Student: How can a small protein grip a surface that mixes aromatic and sulfur-containing side chains with acidic ones? Nonpolar groups favor burial, while charges need water or a partner.

Tutor: That is the problem posed by this site on a zinc-finger double domain protein from unclassified Caudoviricetes. The structures here are models, so every effect on binding is a prediction.

Student: The target sequence, possibly one domain of that protein, is: MKAKAEYSMSWCQDCKCWVPAKEIHCFDGFRVCTWCMEGVQHPEGSNFVYDPHHEQTQCIYCDSYDTTEQTPNWKTFKCNTCGEIFKIL

The starting minibinder is: SEMLRYVEDIGSPAVREQVRYIVYLLRRIAKLAPPSEARRIRRRFMRRFKRIVDAYKQGRISRGELRERLRQLFRAAVREYEAVEARAAAQ

Modelled complex:
Amino acid sequence: MKAKAEYSMSWCQDCKCWVPAKEIHCFDGFRVCTWCMEGVQHPEGSNFVYDPHHEQTQCIYCDSYDTTEQTPNWKTFKCNTCGEIFKIL
Amino acid sequence: SEMLRYVEDIGSPAVREQVRYIVYLLRRIAKLAPPSEARRIRRRFMRRFKRIVDAYKQGRISRGELRERLRQLFRAAVREYEAVEARAAAQ
Repeated sequence: MKAKAEYSMSWCQDCKCWVPAKEIHCFDGFRVCTWCMEGVQHPEGSNFVYDPHHEQTQCIYCDSYDTTEQTPNWKTFKCNTCGEIFKIL
Repeated sequence: SEMLRYVEDIGSPAVREQVRYIVYLLRRIAKLAPPSEARRIRRRFMRRFKRIVDAYKQGRISRGELRERLRQLFRAAVREYEAVEARAAAQ
């Protein structure tokens, strides 16, 4: 049985890189990786993907950027701050 | 970070994490604000921060009160960051 692929990477709004999701700190609508929180460089050899043009989806109810895409092809998102599910048209 | 060292002897992971968020916001402000403004903002927040932590270390406030006042300081830092960001975007 193949486990459903779960994205282990999440976007940091500070360095604009996709980093392991467990290294993302969410607070007051911010999504910031561990390394940016400490003001240090990424681990040597990490090769995190730099994606400066990624537009993190903003919650339509509470304006938080702490959102996760629920369905890749339908633009449905969950806001992890307020818990609402919404769709971007 | 000077602020993280200031609370190290309290031995509270929750307090340390709260201070990490404040440190982060002050660092973002320093990247966006003009240098003289950044220095004034940092001095103001450092003064407030030390007053809160000193009150706890001297037994004048409880640990719960420490955390609440640090939360309020964090919210003030968010508002300051938003103001700085807006001014930078207008330029």

What happens with phenylalanine in place of the binder's Tyr21 and leucine in place of its Ala77?

Tutor: Neither old residue has contacts to describe, since the starting design has no reliable placement. The pair is predicted to boost binding greatly and becomes the best design so far. Phe21, on helix 2, nestles against target His25, Cys26, Phe27, Phe30, Val32 and Met37, while Leu77, on helix 4, makes no lasting contact. Shedding a hydroxyl plausibly suits that largely nonpolar patch, though neither replacement is tested alone.

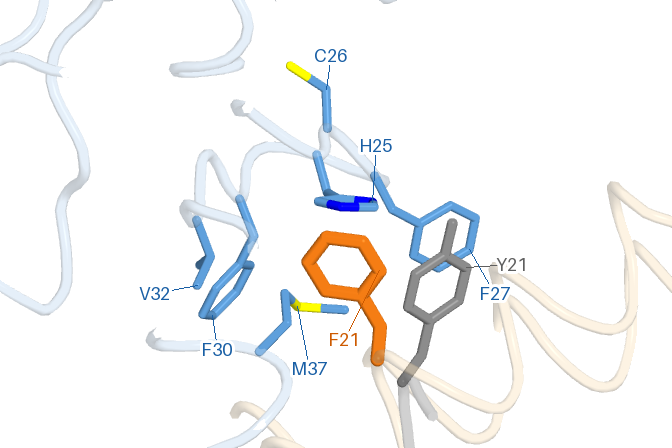
Phenylalanine in place of Tyr21 near target Phe27, Phe30 and Met37, with the old side chain gray, the new one orange and target residues blue. Here and below, any dashes link polar atoms that lie close in one sampled model; the description keeps to bonds found in a majority of the models.

Student: Building on that, what about lysine in place of Arg27 and tyrosine in place of Val78?

Tutor: Arg27 hydrogen-bonds to the backbone of target Met37, and Val78 rests against target Phe30. This candidate is predicted to be strongly deleterious. Lys27 only grazes target Met37 and Glu38, Tyr78 still meets Phe30, and binder Tyr24 and Leu25 lose contacts. The missing hydrogen bond may matter, as may the added bulk.

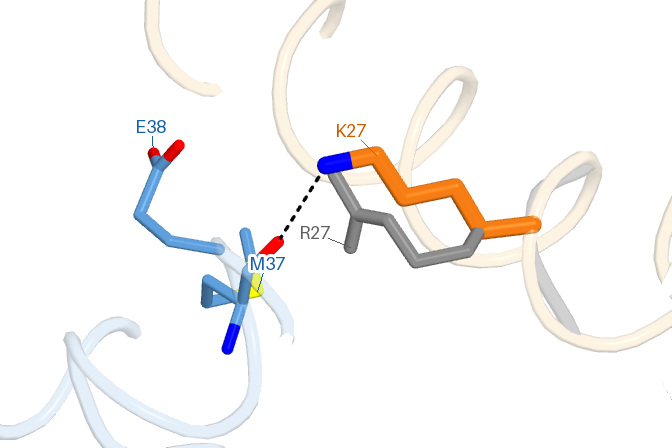
Lysine in place of Arg27 beside target Met37 and Glu38, with the old binder laid onto the new pose.

Student: And tyrosine in place of Phe45, with lysine in place of Val78?

Tutor: Phe45, on helix 3, has no persistent target contact, while Val78 touches target Phe30. The pair is predicted to diminish binding. Tyr45 stays uninvolved, and Lys78 keeps Phe30 while hydrogen-bonding to the backbone of target Asp28. Binder Phe21 loses target Val32, however, so the new bond may come with a less favorable fit.

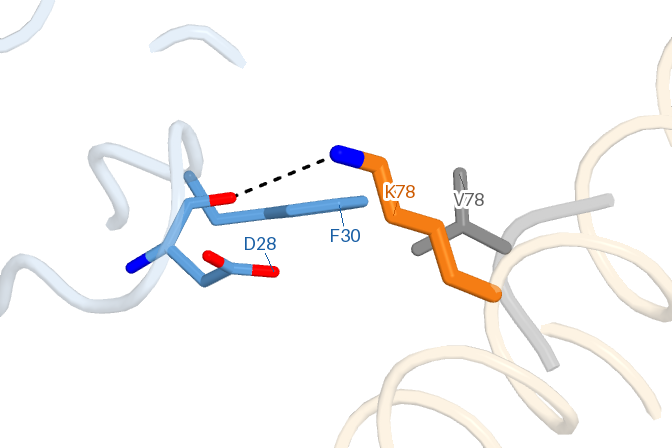
Lysine in place of Val78 near target Asp28 and Phe30.

Student: How about leucine in place of Phe21 and asparagine in place of Phe74?

Tutor: Phe21 covers the nonpolar patch, and Phe74, on helix 4, lies against target Phe27, Asp28 and Phe30. Binding is predicted to diminish sharply, and no reliable pose emerges. Removing both rings probably leaves too little surface against the target's aromatics.

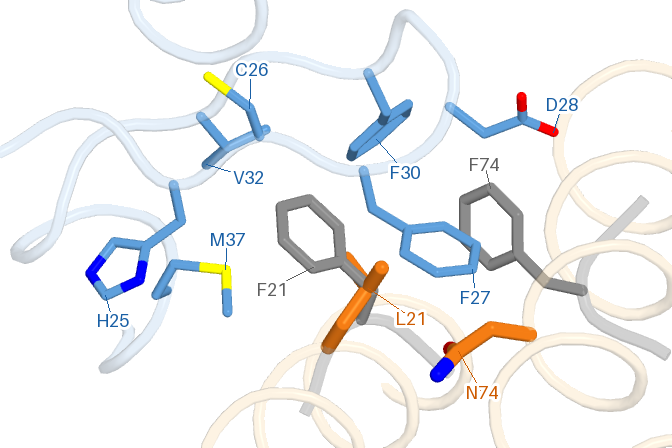
Leucine in place of Phe21 and asparagine in place of Phe74 around target Phe27 and Phe30.

Student: Suppose we put glutamate in place of Arg20 and tyrosine in place of Phe21?

Tutor: Arg20 forms a salt bridge with target Glu38, next to the patch under Phe21. The predicted effect is highly deleterious, leaving the binder's placement uncertain. Glutamate could repel Glu38, and the hydroxyl could be costly to bury.

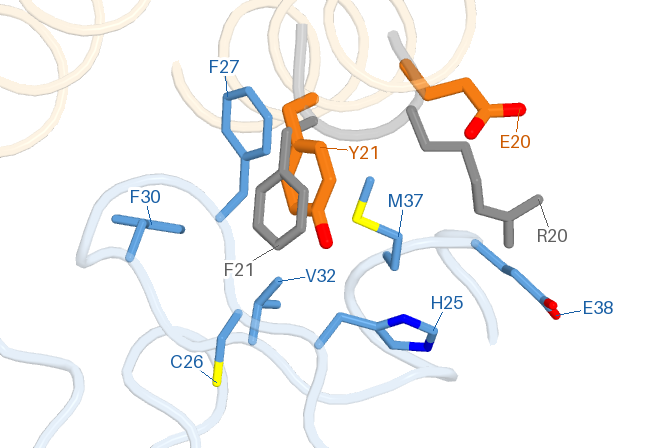
Glutamate in place of Arg20 and tyrosine in place of Phe21 near target Phe27, Met37 and Glu38.

Student: What of glutamine in place of Glu17 and histidine in place of Phe74?

Tutor: Glu17 hydrogen-bonds to target His25, and Phe74 meets the target's phenylalanines. Together these are predicted to diminish binding greatly, with no dependable pose. Histidine's smaller, more polar ring may suit those neighbors poorly, but Gln17 could contribute too.

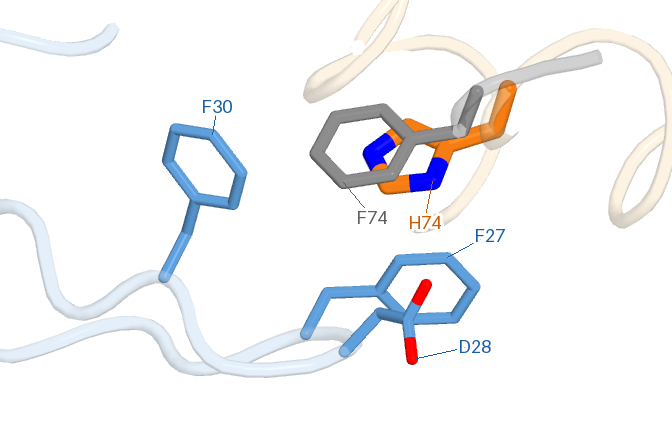
Histidine in place of Phe74 near target Phe27, Asp28 and Phe30.

Student: And proline in place of Arg20, by itself?

Tutor: That removes the partner of target Glu38. It is predicted to be severely deleterious, and the model finds no convincing arrangement. Proline lacks a backbone amide hydrogen and probably distorts helix 2, so this says little about the salt bridge itself.

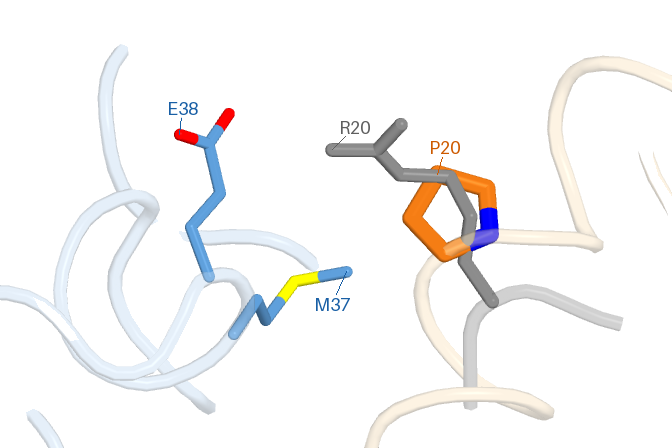
Proline in place of Arg20 near target Met37 and Glu38.

Student: What about histidine in place of Arg20 and lysine in place of Phe74?

Tutor: The old residues meet target Glu38 and the Phe27 region, respectively. This candidate is predicted to diminish binding steeply, again without a trustworthy pose. A charge between aromatic rings is one plausible cause, inseparable here from the histidine.

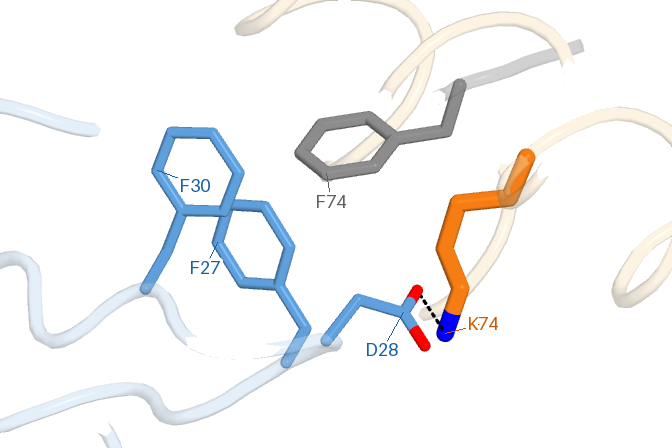
Lysine in place of Phe74 near target Phe27, Asp28 and Phe30.

Student: How does lysine in place of Arg28 fare?

Tutor: Binder Arg28, on helix 2, makes a salt bridge with target Asp14. The replacement is predicted to be beneficial, giving a new best design so far. Lys28 keeps the bridge, while binder Leu25 leaves target Phe30. The contacts don't explain the gain.

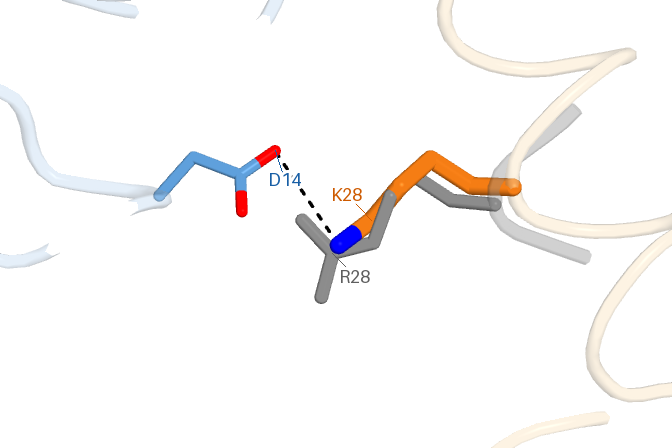
Lysine in place of Arg28 beside target Asp14.

Student: With Lys28 carried forward, what about asparagine in place of Phe21 and tryptophan in place of Arg27?

Tutor: Phe21 sits on the nonpolar patch, while Arg27 bonds to the backbone of target Met37 and leans on Glu38. Predicted binding is greatly diminished, and the pose becomes uncertain. Asparagine is probably too small and polar, and tryptophan may not mimic arginine's flexible reach.

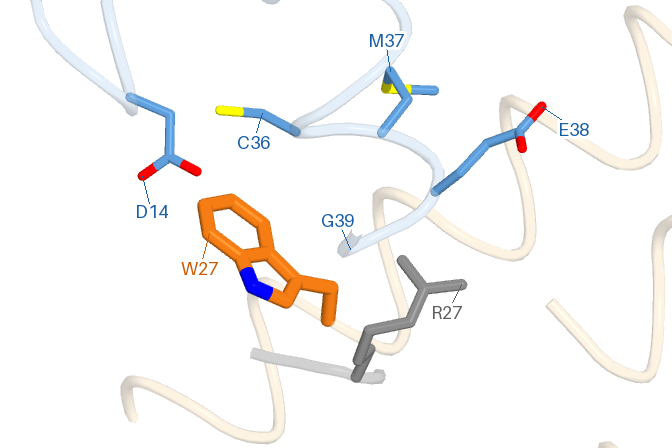
Tryptophan in place of Arg27 near target Cys36, Met37 and Glu38.

Student: And isoleucine in place of Phe74?

Tutor: Phe74 spans target Phe27, Asp28 and Phe30. This single replacement is predicted to be strongly deleterious. Ile74 makes no sustained contact, and binder Glu17 and Phe21 slip off target His25. Being nonpolar is apparently not enough; the ring's reach and flat face seem to count.

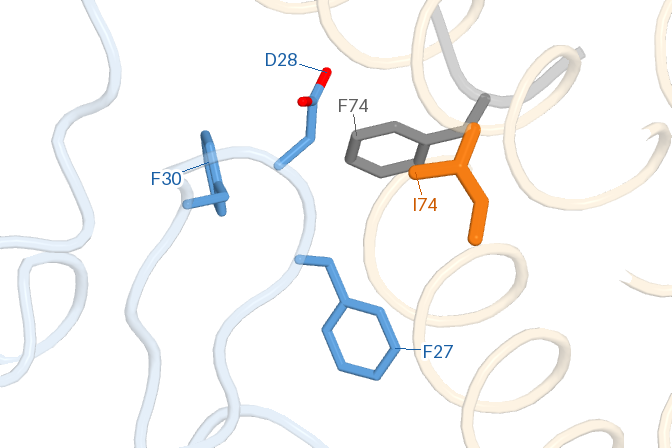
Isoleucine in place of Phe74 near target Phe27, Asp28 and Phe30.

Student: What does tyrosine in place of Gln18 do?

Tutor: Gln18, on helix 2, lies against target Phe27. The replacement is predicted to diminish binding substantially. Tyr18 still touches that ring, but binder Arg71 loses it, and binder Phe21 loses target Cys26. The larger side chain may push its neighbors out of position.

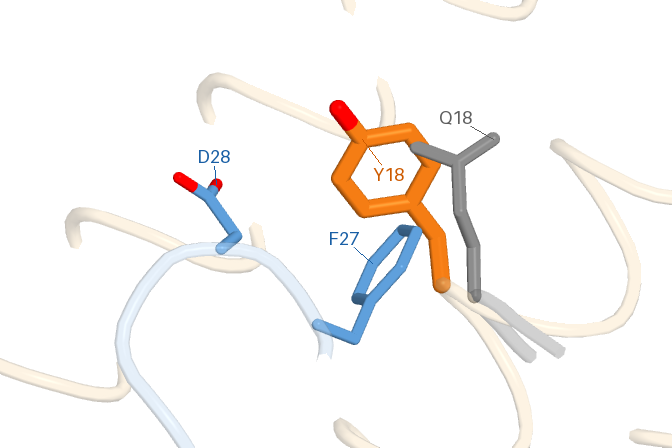
Tyrosine in place of Gln18 near target Phe27 and Asp28.

Student: How about phenylalanine in place of Leu4 and arginine in place of Lys28?

Tutor: Leu4, on helix 1, has no regular target contact, and Lys28 pairs with target Asp14. The predicted effect is deleterious. Phe4 stays out of the interface, Arg28 keeps the bridge, and binder Glu17 packs less against target His25. That agrees with the earlier preference for lysine, although Phe4 may play a part.

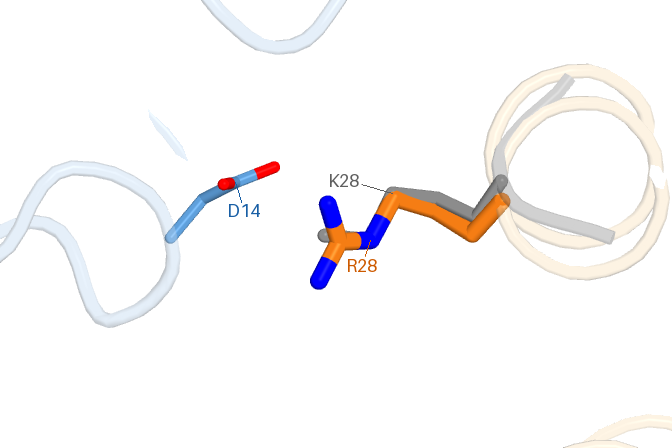
Arginine in place of Lys28 beside target Asp14.

Student: And arginine in place of Phe21?

Tutor: Phe21 reaches across the patch from target His25 to Met37. Arginine is predicted to be highly deleterious. It retains only target Phe27, which binder Gln18 and Arg71 lose. A charged, flexible chain seems unable to fill the ring's space.

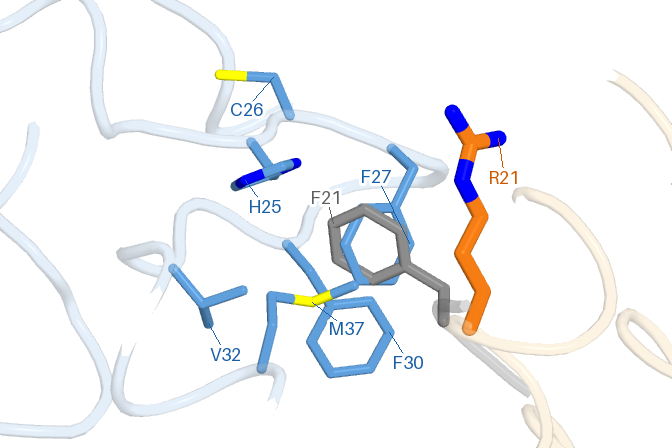
Arginine in place of Phe21 near target His25, Phe27, Phe30 and Met37.

Student: What about histidine in place of Glu17 and leucine in place of Phe74?

Tutor: Glu17 bonds to and rests on target His25, while Phe74 covers target Phe27, Asp28 and Phe30. The combination is predicted to diminish binding greatly. His17 hydrogen-bonds to the backbone of target Cys26, but Leu74 keeps only Phe27. As with isoleucine, the lost ring is a likely cause.

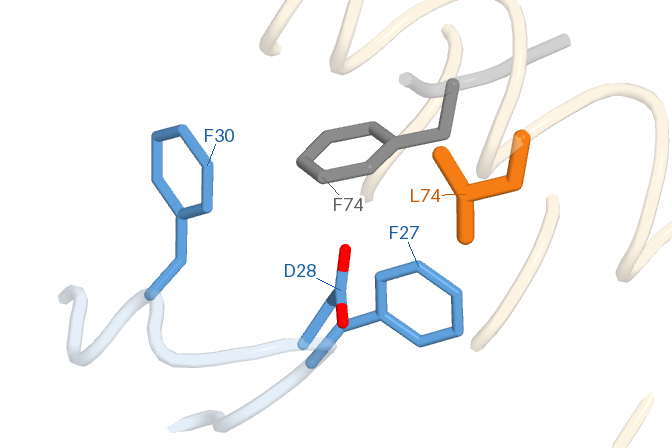
Leucine in place of Phe74 near target Phe27, Asp28 and Phe30.

Student: Suppose we use methionine in place of Phe21 and valine in place of Lys28?

Tutor: The old residues supply the central packing and the bridge to target Asp14. This candidate is predicted to be severely deleterious. Met21 touches only target Phe27, and Val28 scarcely reaches Asp14. Reduced packing and the lost charge pair could both contribute.

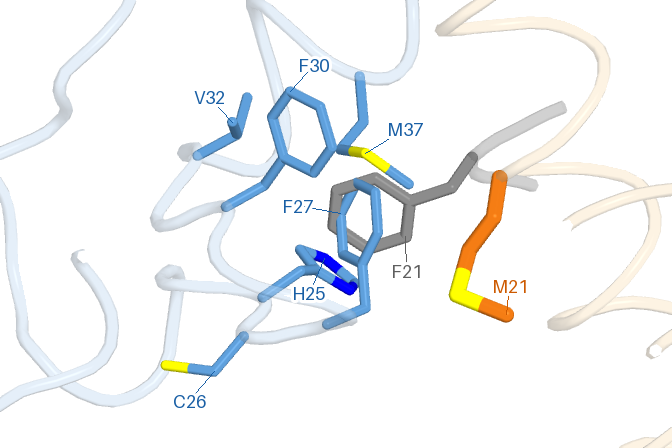
Methionine in place of Phe21 near target His25, Phe27, Phe30 and Met37.

Student: And tyrosine in place of Phe21, with tryptophan in place of Phe74?

Tutor: Both original rings contact target Phe27 and Phe30. Binding is predicted to diminish drastically, with no credible pose. Aromatic character alone seems insufficient, perhaps because larger rings crowd the site.

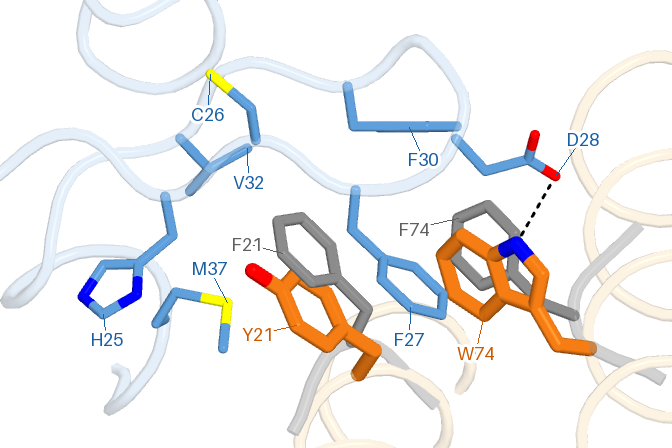
Tyrosine in place of Phe21 and tryptophan in place of Phe74 around target Phe27 and Phe30.

Student: What about tyrosine in place of both Phe21 and Phe74?

Tutor: Each of those rings, packed on the target's phenylalanines, gains just a hydroxyl. The pair is predicted to be strongly deleterious, and no placement is dependable. Every design with Tyr21 lacks a reliable pose, which hints at a poorly tolerated hydroxyl there, but leaves Tyr74's own effect unknown.

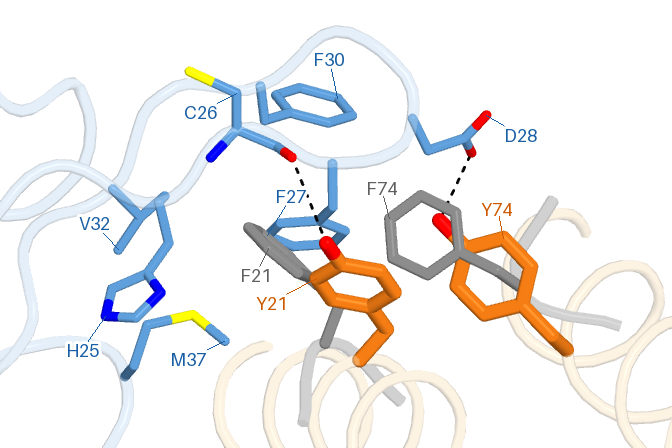
Tyrosine in place of both Phe21 and Phe74 around target Phe27 and Phe30.

Student: How about asparagine in place of Glu17 and tyrosine in place of Arg20?

Tutor: Glu17 hydrogen-bonds to target His25, and in the best design so far Arg20 merely brushes target His25, Met37 and Glu38. This pair is predicted to boost binding and is kept. Asn17 hydrogen-bonds to the backbone of target Cys26, while Tyr20 packs against His25, Met37 and Glu38 and hydrogen-bonds to Glu38. Here a hydroxyl has a partner, which may help, though neither replacement can take sole credit.

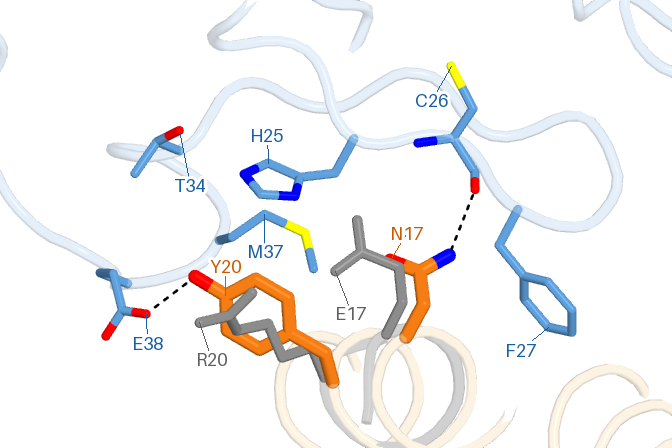
Tyrosine in place of Arg20 and asparagine in place of Glu17 near target His25, Cys26, Met37 and Glu38.

Student: Which design is best overall?

Tutor: That one, carrying Asn17, Tyr20, Phe21, Lys28 and Leu77. It is predicted to bind far better than the start, with a confidently modeled interface. Its sequence is: SEMLRYVEDIGSPAVRNQVYFIVYLLRKIAKLAPPSEARRIRRRFMRRFKRIVDAYKQGRISRGELRERLRQLFRALVREYEAVEARAAAQ

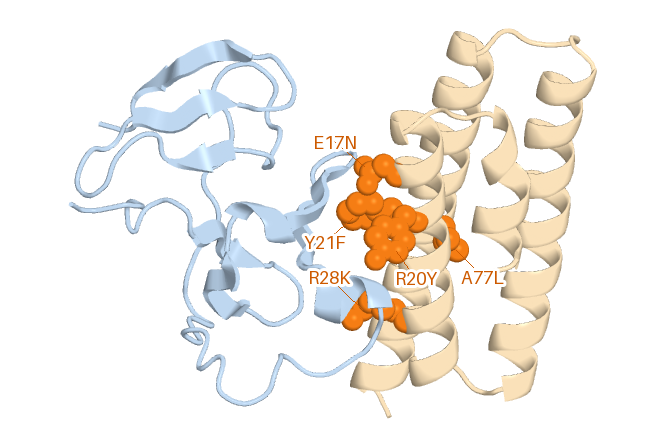
The whole final complex, with the target pale blue, the binder pale orange and side chains that differ from the start as orange spheres.

Student: So what does this target want from a binder?

Tutor: The predictions favor phenylalanines at binder positions 21 and 74, on helices 2 and 4, against target Phe27 and Phe30, with Gln18 and Val78 alongside. Binder Tyr20 and Tyr24 combine packing with hydrogen bonds to target Glu38 and Asp14, respectively. Binder Asn17 and Arg27 bond to the target backbone. Positive side chains meet the acids: binder Lys28 pairs with target Asp14, and binder Arg71 and Arg75 with target Asp28.

They disfavor proline at position 20 and tyrosine at 18. Every candidate replacing Phe21 or Phe74, whether with an aliphatic, polar, charged or larger aromatic residue, is predicted to bind much more weakly, though most carry a second replacement. The favored pattern is a closely fitted nonpolar center, with polar groups placed where the target offers a partner.